Shaping a Minibinder for a Bacterial GIY-YIG Domain-Containing Protein

A surface that mixes oily and charged side chains poses a chemical problem. Covering the oily groups is favorable, but it also strips water from their polar neighbors, which then need partners. The site considered here, on a bacterial GIY-YIG domain-containing protein, is such a surface, built mostly from helices near the two ends of the chain.

The target sequence is: MAGVIKGVLREELNNSIRMKKAYERELKKLPPGNISIKKIRGHYYSYRVQREGKRVRFFYIGKTSKKAWEKHSEAKEVRAKYKKLLSQVKKQIRFLKGALRGKEAI

The starting design, a helical minibinder of 91 residues, is: DEEVLEELKEELEEVIGKEKVEKEDFEKLYNIAKRLHKKMKKSGKSSKEEIEDMAIIIELLEMQYNQLKQGQTSDKRLKRLAKMLLDVLSQ

A model of the two together, with the target as the first chain:
Amino acid sequence: MAGVIKGVLREELNNSIRMKKAYERELKKLPPGNISIKKIRGHYYSYRVQREGKRVRFFYIGKTSKKAWEKHSEAKEVRAKYKKLLSQVKKQIRFLKGALRGKEAI
Amino acid sequence: DEEVLEELKEELEEVIGKEKVEKEDFEKLYNIAKRLHKKMKKSGKSSKEEIEDMAIIIELLEMQYNQLKQGQTSDKRLKRLAKMLLDVLSQ
Repeated sequence: MAGVIKGVLREELNNSIRMKKAYERELKKLPPGNISIKKIRGHYYSYRVQREGKRVRFFYIGKTSKKAWEKHSEAKEVRAKYKKLLSQVKKQIRFLKGALRGKEAI
Repeated sequence: DEEVLEELKEELEEVIGKEKVEKEDFEKLYNIAKRLHKKMKKSGKSSKEEIEDMAIIIELLEMQYNQLKQGQTSDKRLKRLAKMLLDVLSQ
């Protein structure tokens, strides 16, 4: 069991690293997370969002489209999904590395 | 109890023999691993390393279950864990 479990841990670690890289690639495909698009009386306006301590500032970029607003809304959900997946796989990698280090000491 | 042990072995062999593993198979393996881990801690017959290895198997099952929920499964990896559990039961 000891030799087999070490091989399983290594395989799972390699798989987890591959998954992490895939999630990072998907996040890079998304629009920047610091853009907000607001719908005001049927028109759509784009802003850059900057966090300054406890306050959030909006810097007007320009007028945009309903299509851009819809794409941005979809991207927000996809970003949340991959951020959650990335957090989970990072925890998995930490566990697997720790478990493998324990096996190397034996 | 020999009858319970044989039932657990049959459940593991069924999962190993399946062409495609399902969510219920992960739950079966998880429950078996948890029961074995508890028994090993109570019996005093298992080494500290064996008990720690079973805890690691349980964590690996949780990881693979999460991967299944994300559509990222590997029948081979689950079956490898099932074979490890079967070996423990066969000692």

All structures here are modelled, and every effect on binding is predicted from those models rather than measured. The binder meets the target mainly through its third and fourth helices, and each variant is made from the best design so far and compared with it.

The first variant carries I57M in helix 3, where Ile57 only grazes target Met1 and Ile5. For binding to the target, the change is predicted to be detrimental. Met57 finds no steady contact, and the binder shifts. Its Glu49 switches from target Lys103 to Lys6, its Ile56 leaves target Ile5 for Phe95 and Ala99, and its Met63 loses target Leu96. The branched isoleucine may help seat the helix despite touching so little, and it is kept.

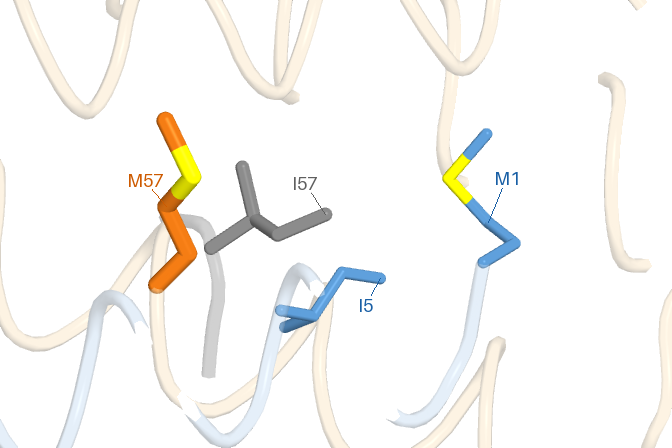
I57M near target Met1 and Ile5, with the old side chain in gray, the new one in orange and target residues in blue. These views use one predicted model apiece and draw its polar contacts as dashes; some don't hold up in repeat predictions, and the text doesn't count them.

In helix 4, R77Y replaces an arginine that lies against target Glu11 and Glu12 and forms a salt bridge with the latter. The predicted verdict is reduced binding. Tyr77 rests on target Val8 and Glu12, but the salt bridge is gone, as is the hydrogen bond from binder Gln70 to target Gln88. A neutral ring is probably a poorer partner for this acidic patch than a positive charge, and Arg77 stays.

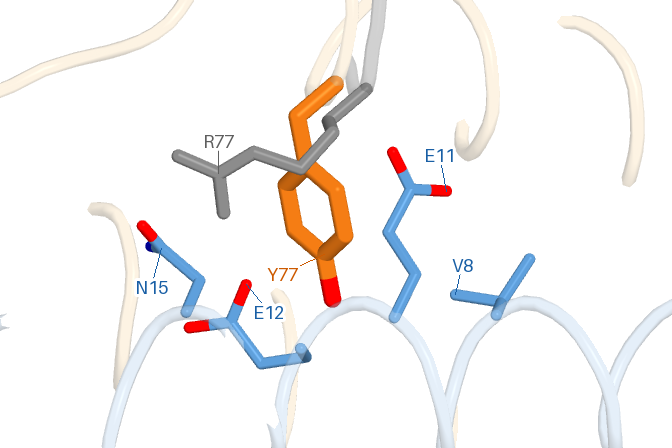
R77Y beside target Val8, Glu11, Glu12 and Asn15.

E49I puts a hydrocarbon side chain in place of the helix 3 glutamate that pairs with target Lys103. If the binder takes on this change, its engagement with the target is expected to be preserved. Ile49 merely brushes the lysine. Salt bridges exposed to water often contribute little, which may be the case here. This change, like any that makes no clear difference, is not carried forward.

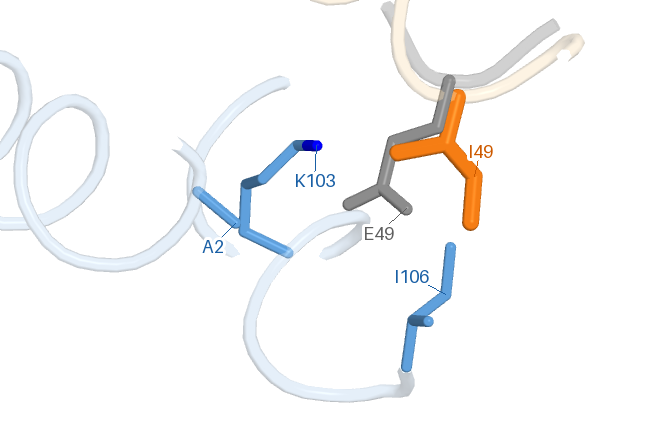
E49I with target Ala2, Lys103 and Ile106.

E49D shortens the same partner of target Lys103 while keeping its charge. Following this change, the binder is predicted to bind about as strongly as before. Asp49 has no lasting target contact. Both replacements give up the salt bridge at no evident cost, which suggests that it is dispensable.

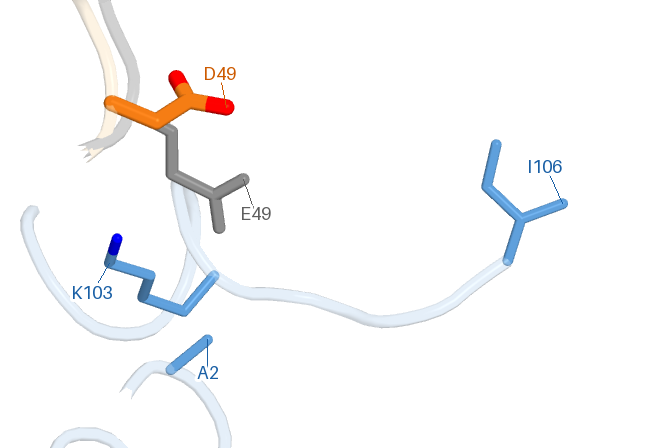
E49D with target Ala2, Lys103 and Ile106.

The next variant combines Q67E and R77Q. Gln67 in helix 3 rests on target Met19, while Arg77 lies along target Glu11 and pairs with Glu12. Predicted affinity declines from that of the best design so far. The binder adopts a different pose, with Glu67 against target Gln88 and paired with Lys91, and Gln77 only skimming target Glu12 and Gln92. Adding a negative charge and removing a positive one may make the acidic patch a less suitable place to dock, though neither change can be blamed alone. Both are discarded.

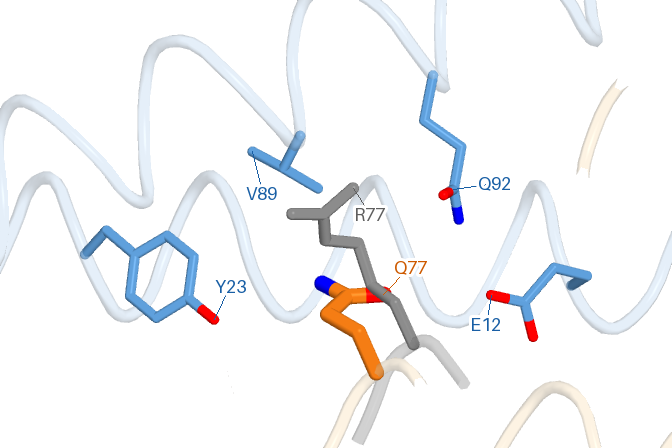
R77Q with target Glu12, Tyr23, Val89 and Gln92, the old binder laid onto the new pose.

K23A trims a lysine in binder helix 2 that has no steady contact with the target. For binding, the change is computed to be neutral. Ala23 makes no contact either, so the position probably lies too far from the interface for the lost charge to matter.

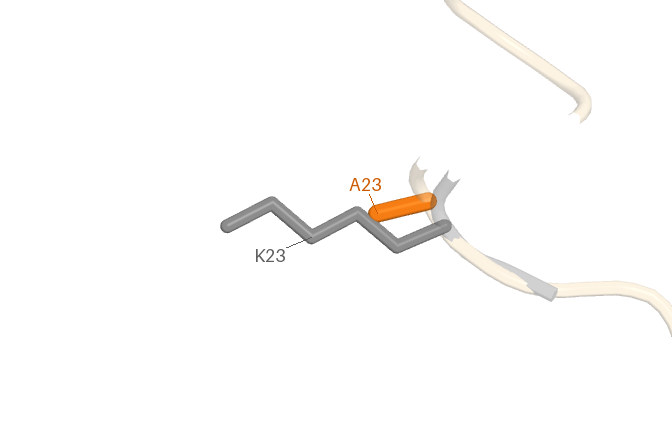
K23A, with no target residue close enough to draw.

I56W and R80F together introduce aromatic rings. Ile56 in helix 3 sits against target Ile5 and Leu9, and Arg80 in helix 4 lies on target Val8 and forms a salt bridge with target Glu11. The computed verdict is greatly reduced binding. The variant cannot be placed reliably on the target, so its contacts are unknown. Tryptophan may be too bulky for the space that isoleucine fills, and phenylalanine cannot pair with a glutamate, but these effects cannot be separated. Both original residues stay.

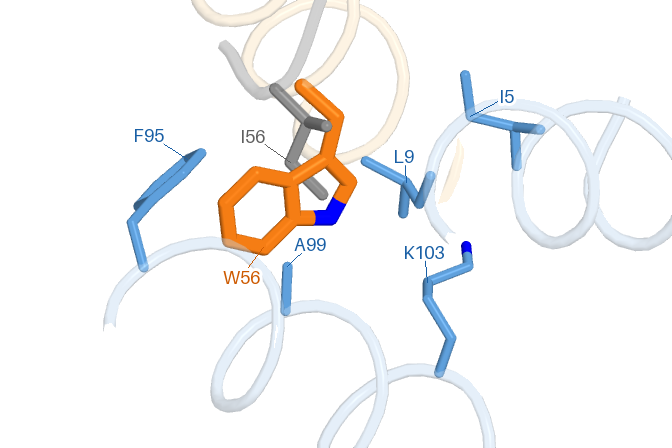
I56W among target Ile5, Leu9, Phe95, Ala99 and Lys103.

E59Q and Q70A both fall in helix 3. Glu59 leans on target Phe95, while Gln70 touches target Leu85 and forms hydrogen bonds with Tyr23 and Gln88. With these changes, engagement with the target is expected to hold steady. Gln59 still meets Phe95, so that contact apparently needs no charge. Ala70 keeps only a faint touch on Leu85, and the lost hydrogen bonds may be worth little more than those that water can supply.

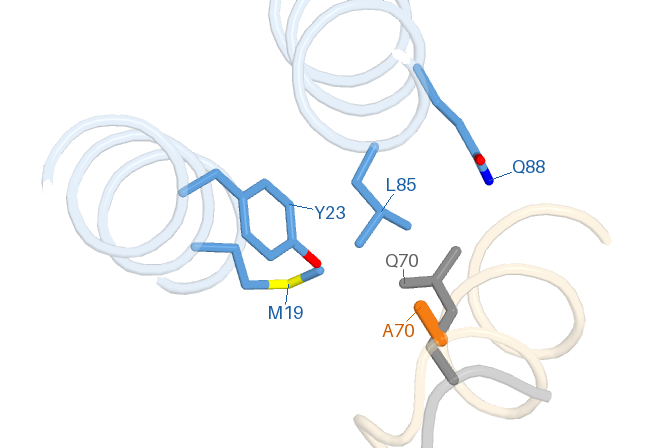
Q70A facing target Met19, Tyr23, Leu85 and Gln88.

E11Y alters the binder's own Glu11, a helix 1 residue without a steady target contact. Following this change, the binder is predicted to bind more strongly, and the variant becomes the best design so far. Tyr11 does not engage the target either, but other contacts rearrange. Binder Gln72 settles against target Tyr23 and Leu85, and binder Arg77 moves its packing from target Glu11 to Asn15. Binder Arg80 and Met84 lose their contacts with target Val8 and Val4, respectively. An indirect effect through the binder's fold is possible, but the contacts do not explain the gain.

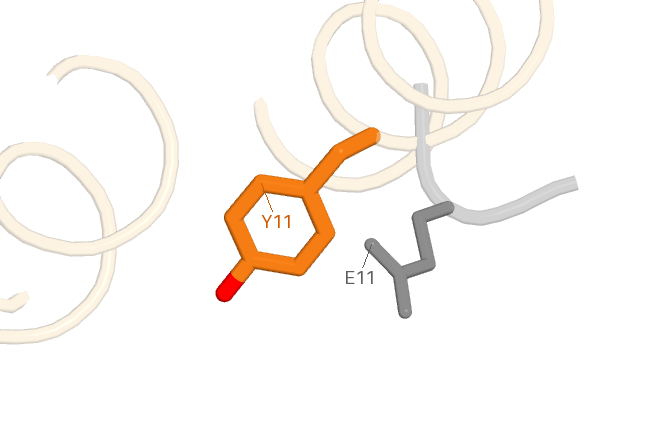
E11Y in the binder, with no target residue near enough to show.

Q67R and D75T are then made together on the Tyr11 design. Gln67 touches target Met19, whereas Asp75 in helix 4 has no steady partner on the target. Predicted affinity improves over the best design so far, and both changes are carried forward. Arg67 keeps the Met19 contact and adds a salt bridge to target Glu12 and hydrogen bonds to target Ser16 and Gln92. Thr75 stays out of contact. Elsewhere, binder Ile56 reaches target Ala99, and binder Arg77 comes close to the like charge of target Arg18. Arginine's long stem and branched, charged tip seem well suited to position 67, where they span both target helices, although a contribution from D75T cannot be excluded.

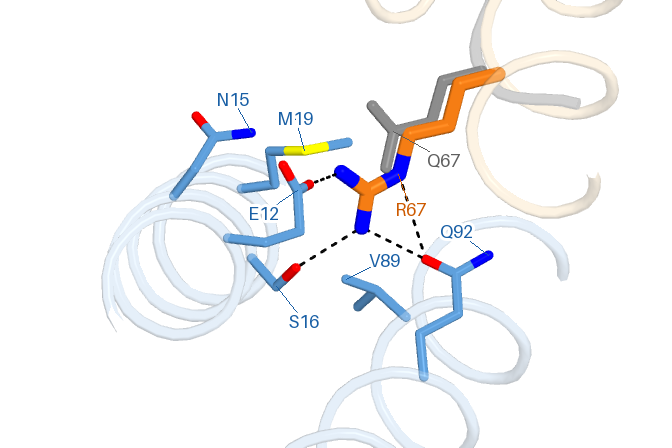
Q67R among target Glu12, Asn15, Ser16, Met19, Val89 and Gln92.

Q72E places a charge in the loop between helices 3 and 4, where Gln72 lies against target Tyr23 and Leu85 and forms a hydrogen bond with the tyrosine. For binding to the target, the change is predicted to be neutral. Glu72 keeps these contacts, and binder Gln91 gains one with target Val4. Glutamate has much the same shape as glutamine and can also accept a hydrogen bond, which probably explains the tolerance.

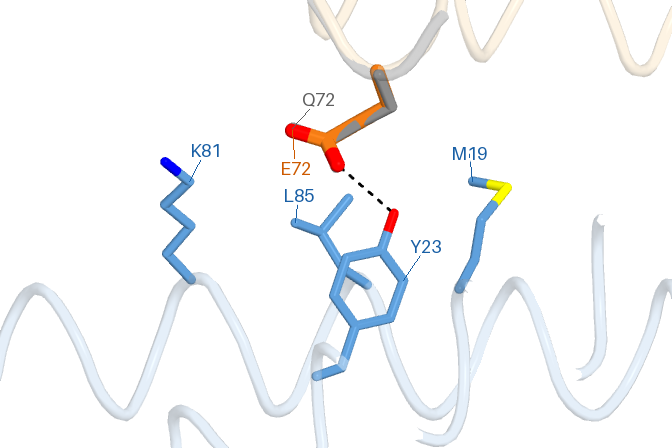
Q72E near target Met19, Tyr23, Lys81 and Leu85.

Another variant pairs Q72E with E10A, again replacing the glutamine that meets target Tyr23 and Leu85 and also removing a helix 1 glutamate that lies off the interface. The predicted verdict is unchanged binding. Glu72 again preserves the loop's contacts, Ala10 makes none, and binder Val88 loses touch with target Ile5. Offsetting the new charge at a distant site seems to offer nothing, and neither change is kept.

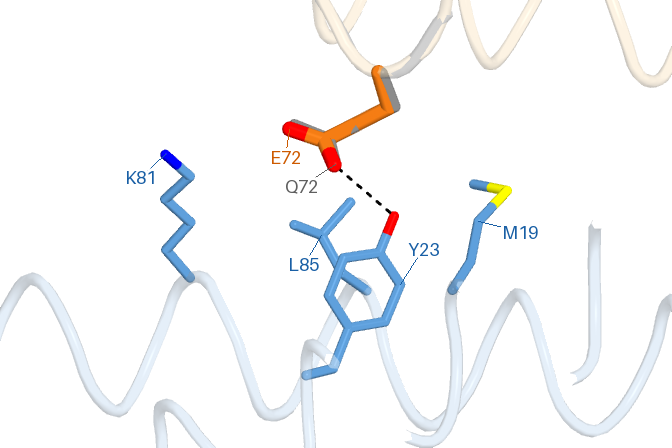
Q72E in the paired variant, with target Met19, Tyr23, Lys81 and Leu85.

E3G removes a side chain near the start of helix 1 that makes no regular contact with the target. If the binder takes on this change, its modelled engagement is preserved. Gly3 is likewise out of contact. Glycine tends to loosen helices, but fraying so near the chain's end would probably not reach the interface.

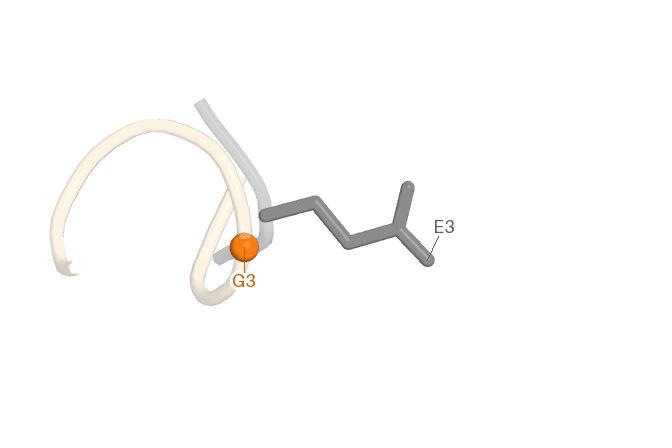
E3G, with no target residue within drawing range.

Y65L and Q91N change a helix 3 tyrosine that does not engage the target and the terminal glutamine, which lightly touches target Met1 and Val4. Following these changes, the binder is expected to bind about as strongly as before. Leu65 makes no steady contact, and Asn91 just reaches Met1. Binder Ile56 loses target Ala99 and binder Gln70 loses target Leu85, suggesting that those contacts are minor.

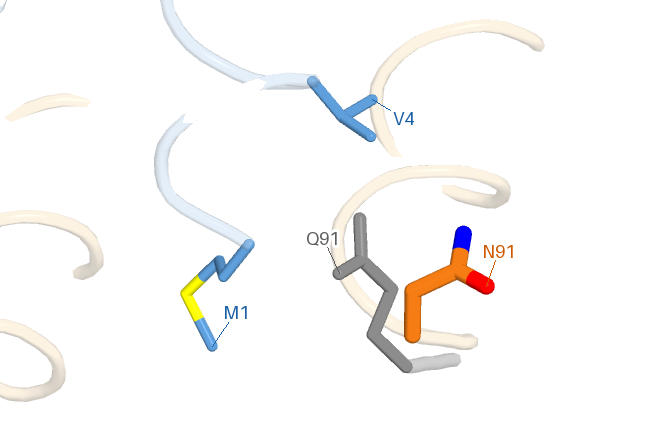
Q91N beside target Met1 and Val4.

L61F enlarges a helix 3 leucine that has no steady target contact. Computed affinity shows no real departure from the best design so far. Phe61 also stays clear of the target, and the binder apparently accommodates the ring without disturbing its binding face.

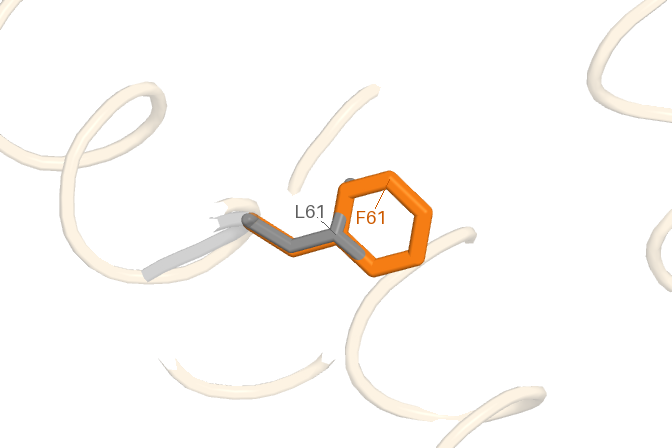
L61F, with no target residue close enough to appear.

M63I and Q70S shorten two side chains of helix 3. Met63 lies against target Gln92, Phe95 and Leu96, while Gln70 touches target Leu85 and forms a hydrogen bond with Gln88. For binding, the pair is predicted to be neutral. Ile63 retains Gln92 and Phe95 but loses Leu96, and Ser70 hardly reaches Leu85. A shorter hydrophobic residue seems adequate at position 63, and position 70 again appears tolerant.

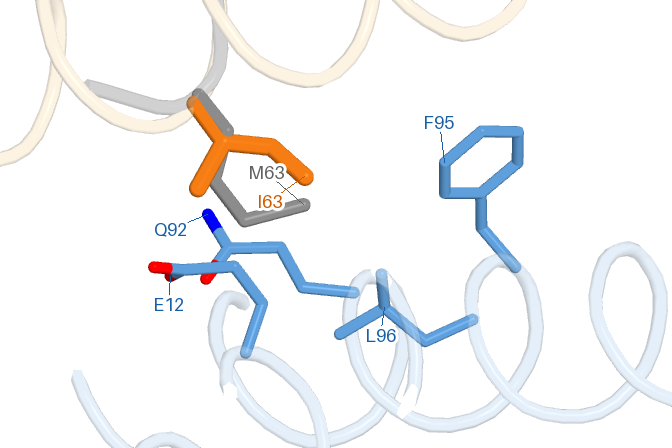
M63I with target Glu12, Gln92, Phe95 and Leu96.

L60D substitutes aspartate for the helix 3 leucine that nestles against target Leu9. The predicted verdict is a large loss of binding, and Leu60 is retained. No dependable arrangement of the complex emerges. The likely reason is that a carboxylate would have to shed water against a hydrophobic surface, close to the like charge of target Glu12.

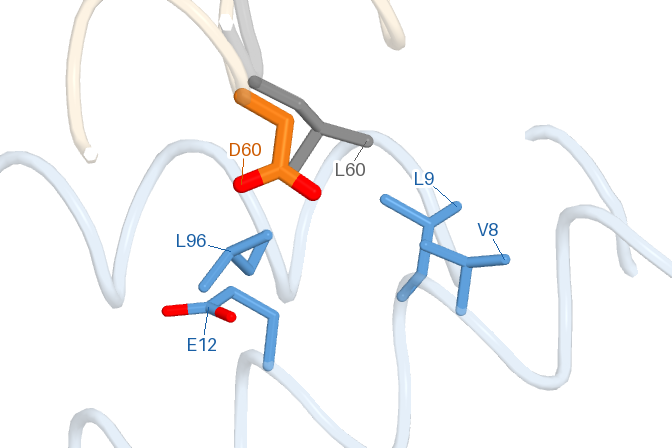
L60D with target Val8, Leu9, Glu12 and Leu96, the variant laid onto the earlier design's pose.

R67K exchanges one positive side chain for another. Arg67 pairs with target Glu12, forms hydrogen bonds with Ser16 and Gln92, and rests on Met19. If the binder takes on lysine, its engagement with the target is expected to be impaired. Lys67 keeps the contacts with Glu12, Ser16 and Met19 but lacks the bond to Gln92. Elsewhere, binder Ile56 loses target Ala99 and binder Gln91 gains target Val4. Charge alone thus seems not to match arginine, whose broad guanidinium group can donate hydrogen bonds to more widely spaced partners. Arg67 stays.

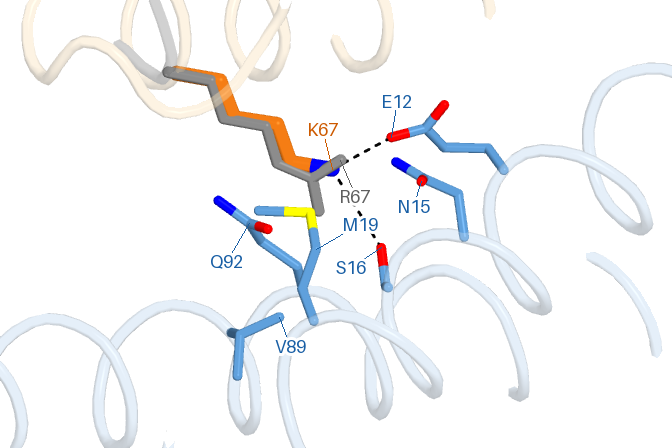
R67K among target Glu12, Asn15, Ser16, Met19, Val89 and Gln92.

The best design overall carries E11Y, Q67R and D75T. It is predicted to bind better than the starting design, and its interface is modelled with confidence.

Its sequence is: DEEVLEELKEYLEEVIGKEKVEKEDFEKLYNIAKRLHKKMKKSGKSSKEEIEDMAIIIELLEMQYNRLKQGQTSTKRLKRLAKMLLDVLSQ

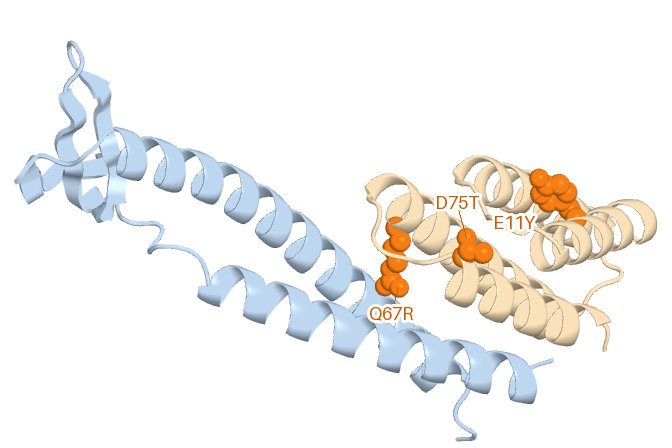
The whole final complex, with the target in pale blue, the binder in pale orange and the side chains that differ from the start as orange spheres.

For this target, the predictions favor a hydrophobic strip bordered by positive charges. In the binder, Ile56 and Leu60 cover the patch around target Ile5 and Leu9, methionine or isoleucine at 63 meets target Phe95, and Met84 and Val88, neither of them varied, extend the strip along the target's first helix. Position 67 favors arginine over lysine, probably because it links target Glu12 and Ser16 to Gln92. Arginine is also preferred to tyrosine at 77, and binder Arg80 provides a partner for target Glu11. Away from the interface, tyrosine is favored at binder position 11 for reasons that remain unclear, while the role of Thr75 is unresolved.

Binder positions 49, 59, 70 and 72 tolerate the replacements tried, even where a salt bridge or hydrogen bond is lost. The predictions weigh most heavily against aspartate at 60 and against bulky aromatics at 56 and 80 together. They also disfavor methionine at 57 and the combination of an acid at 67 with loss of the positive charge at 77.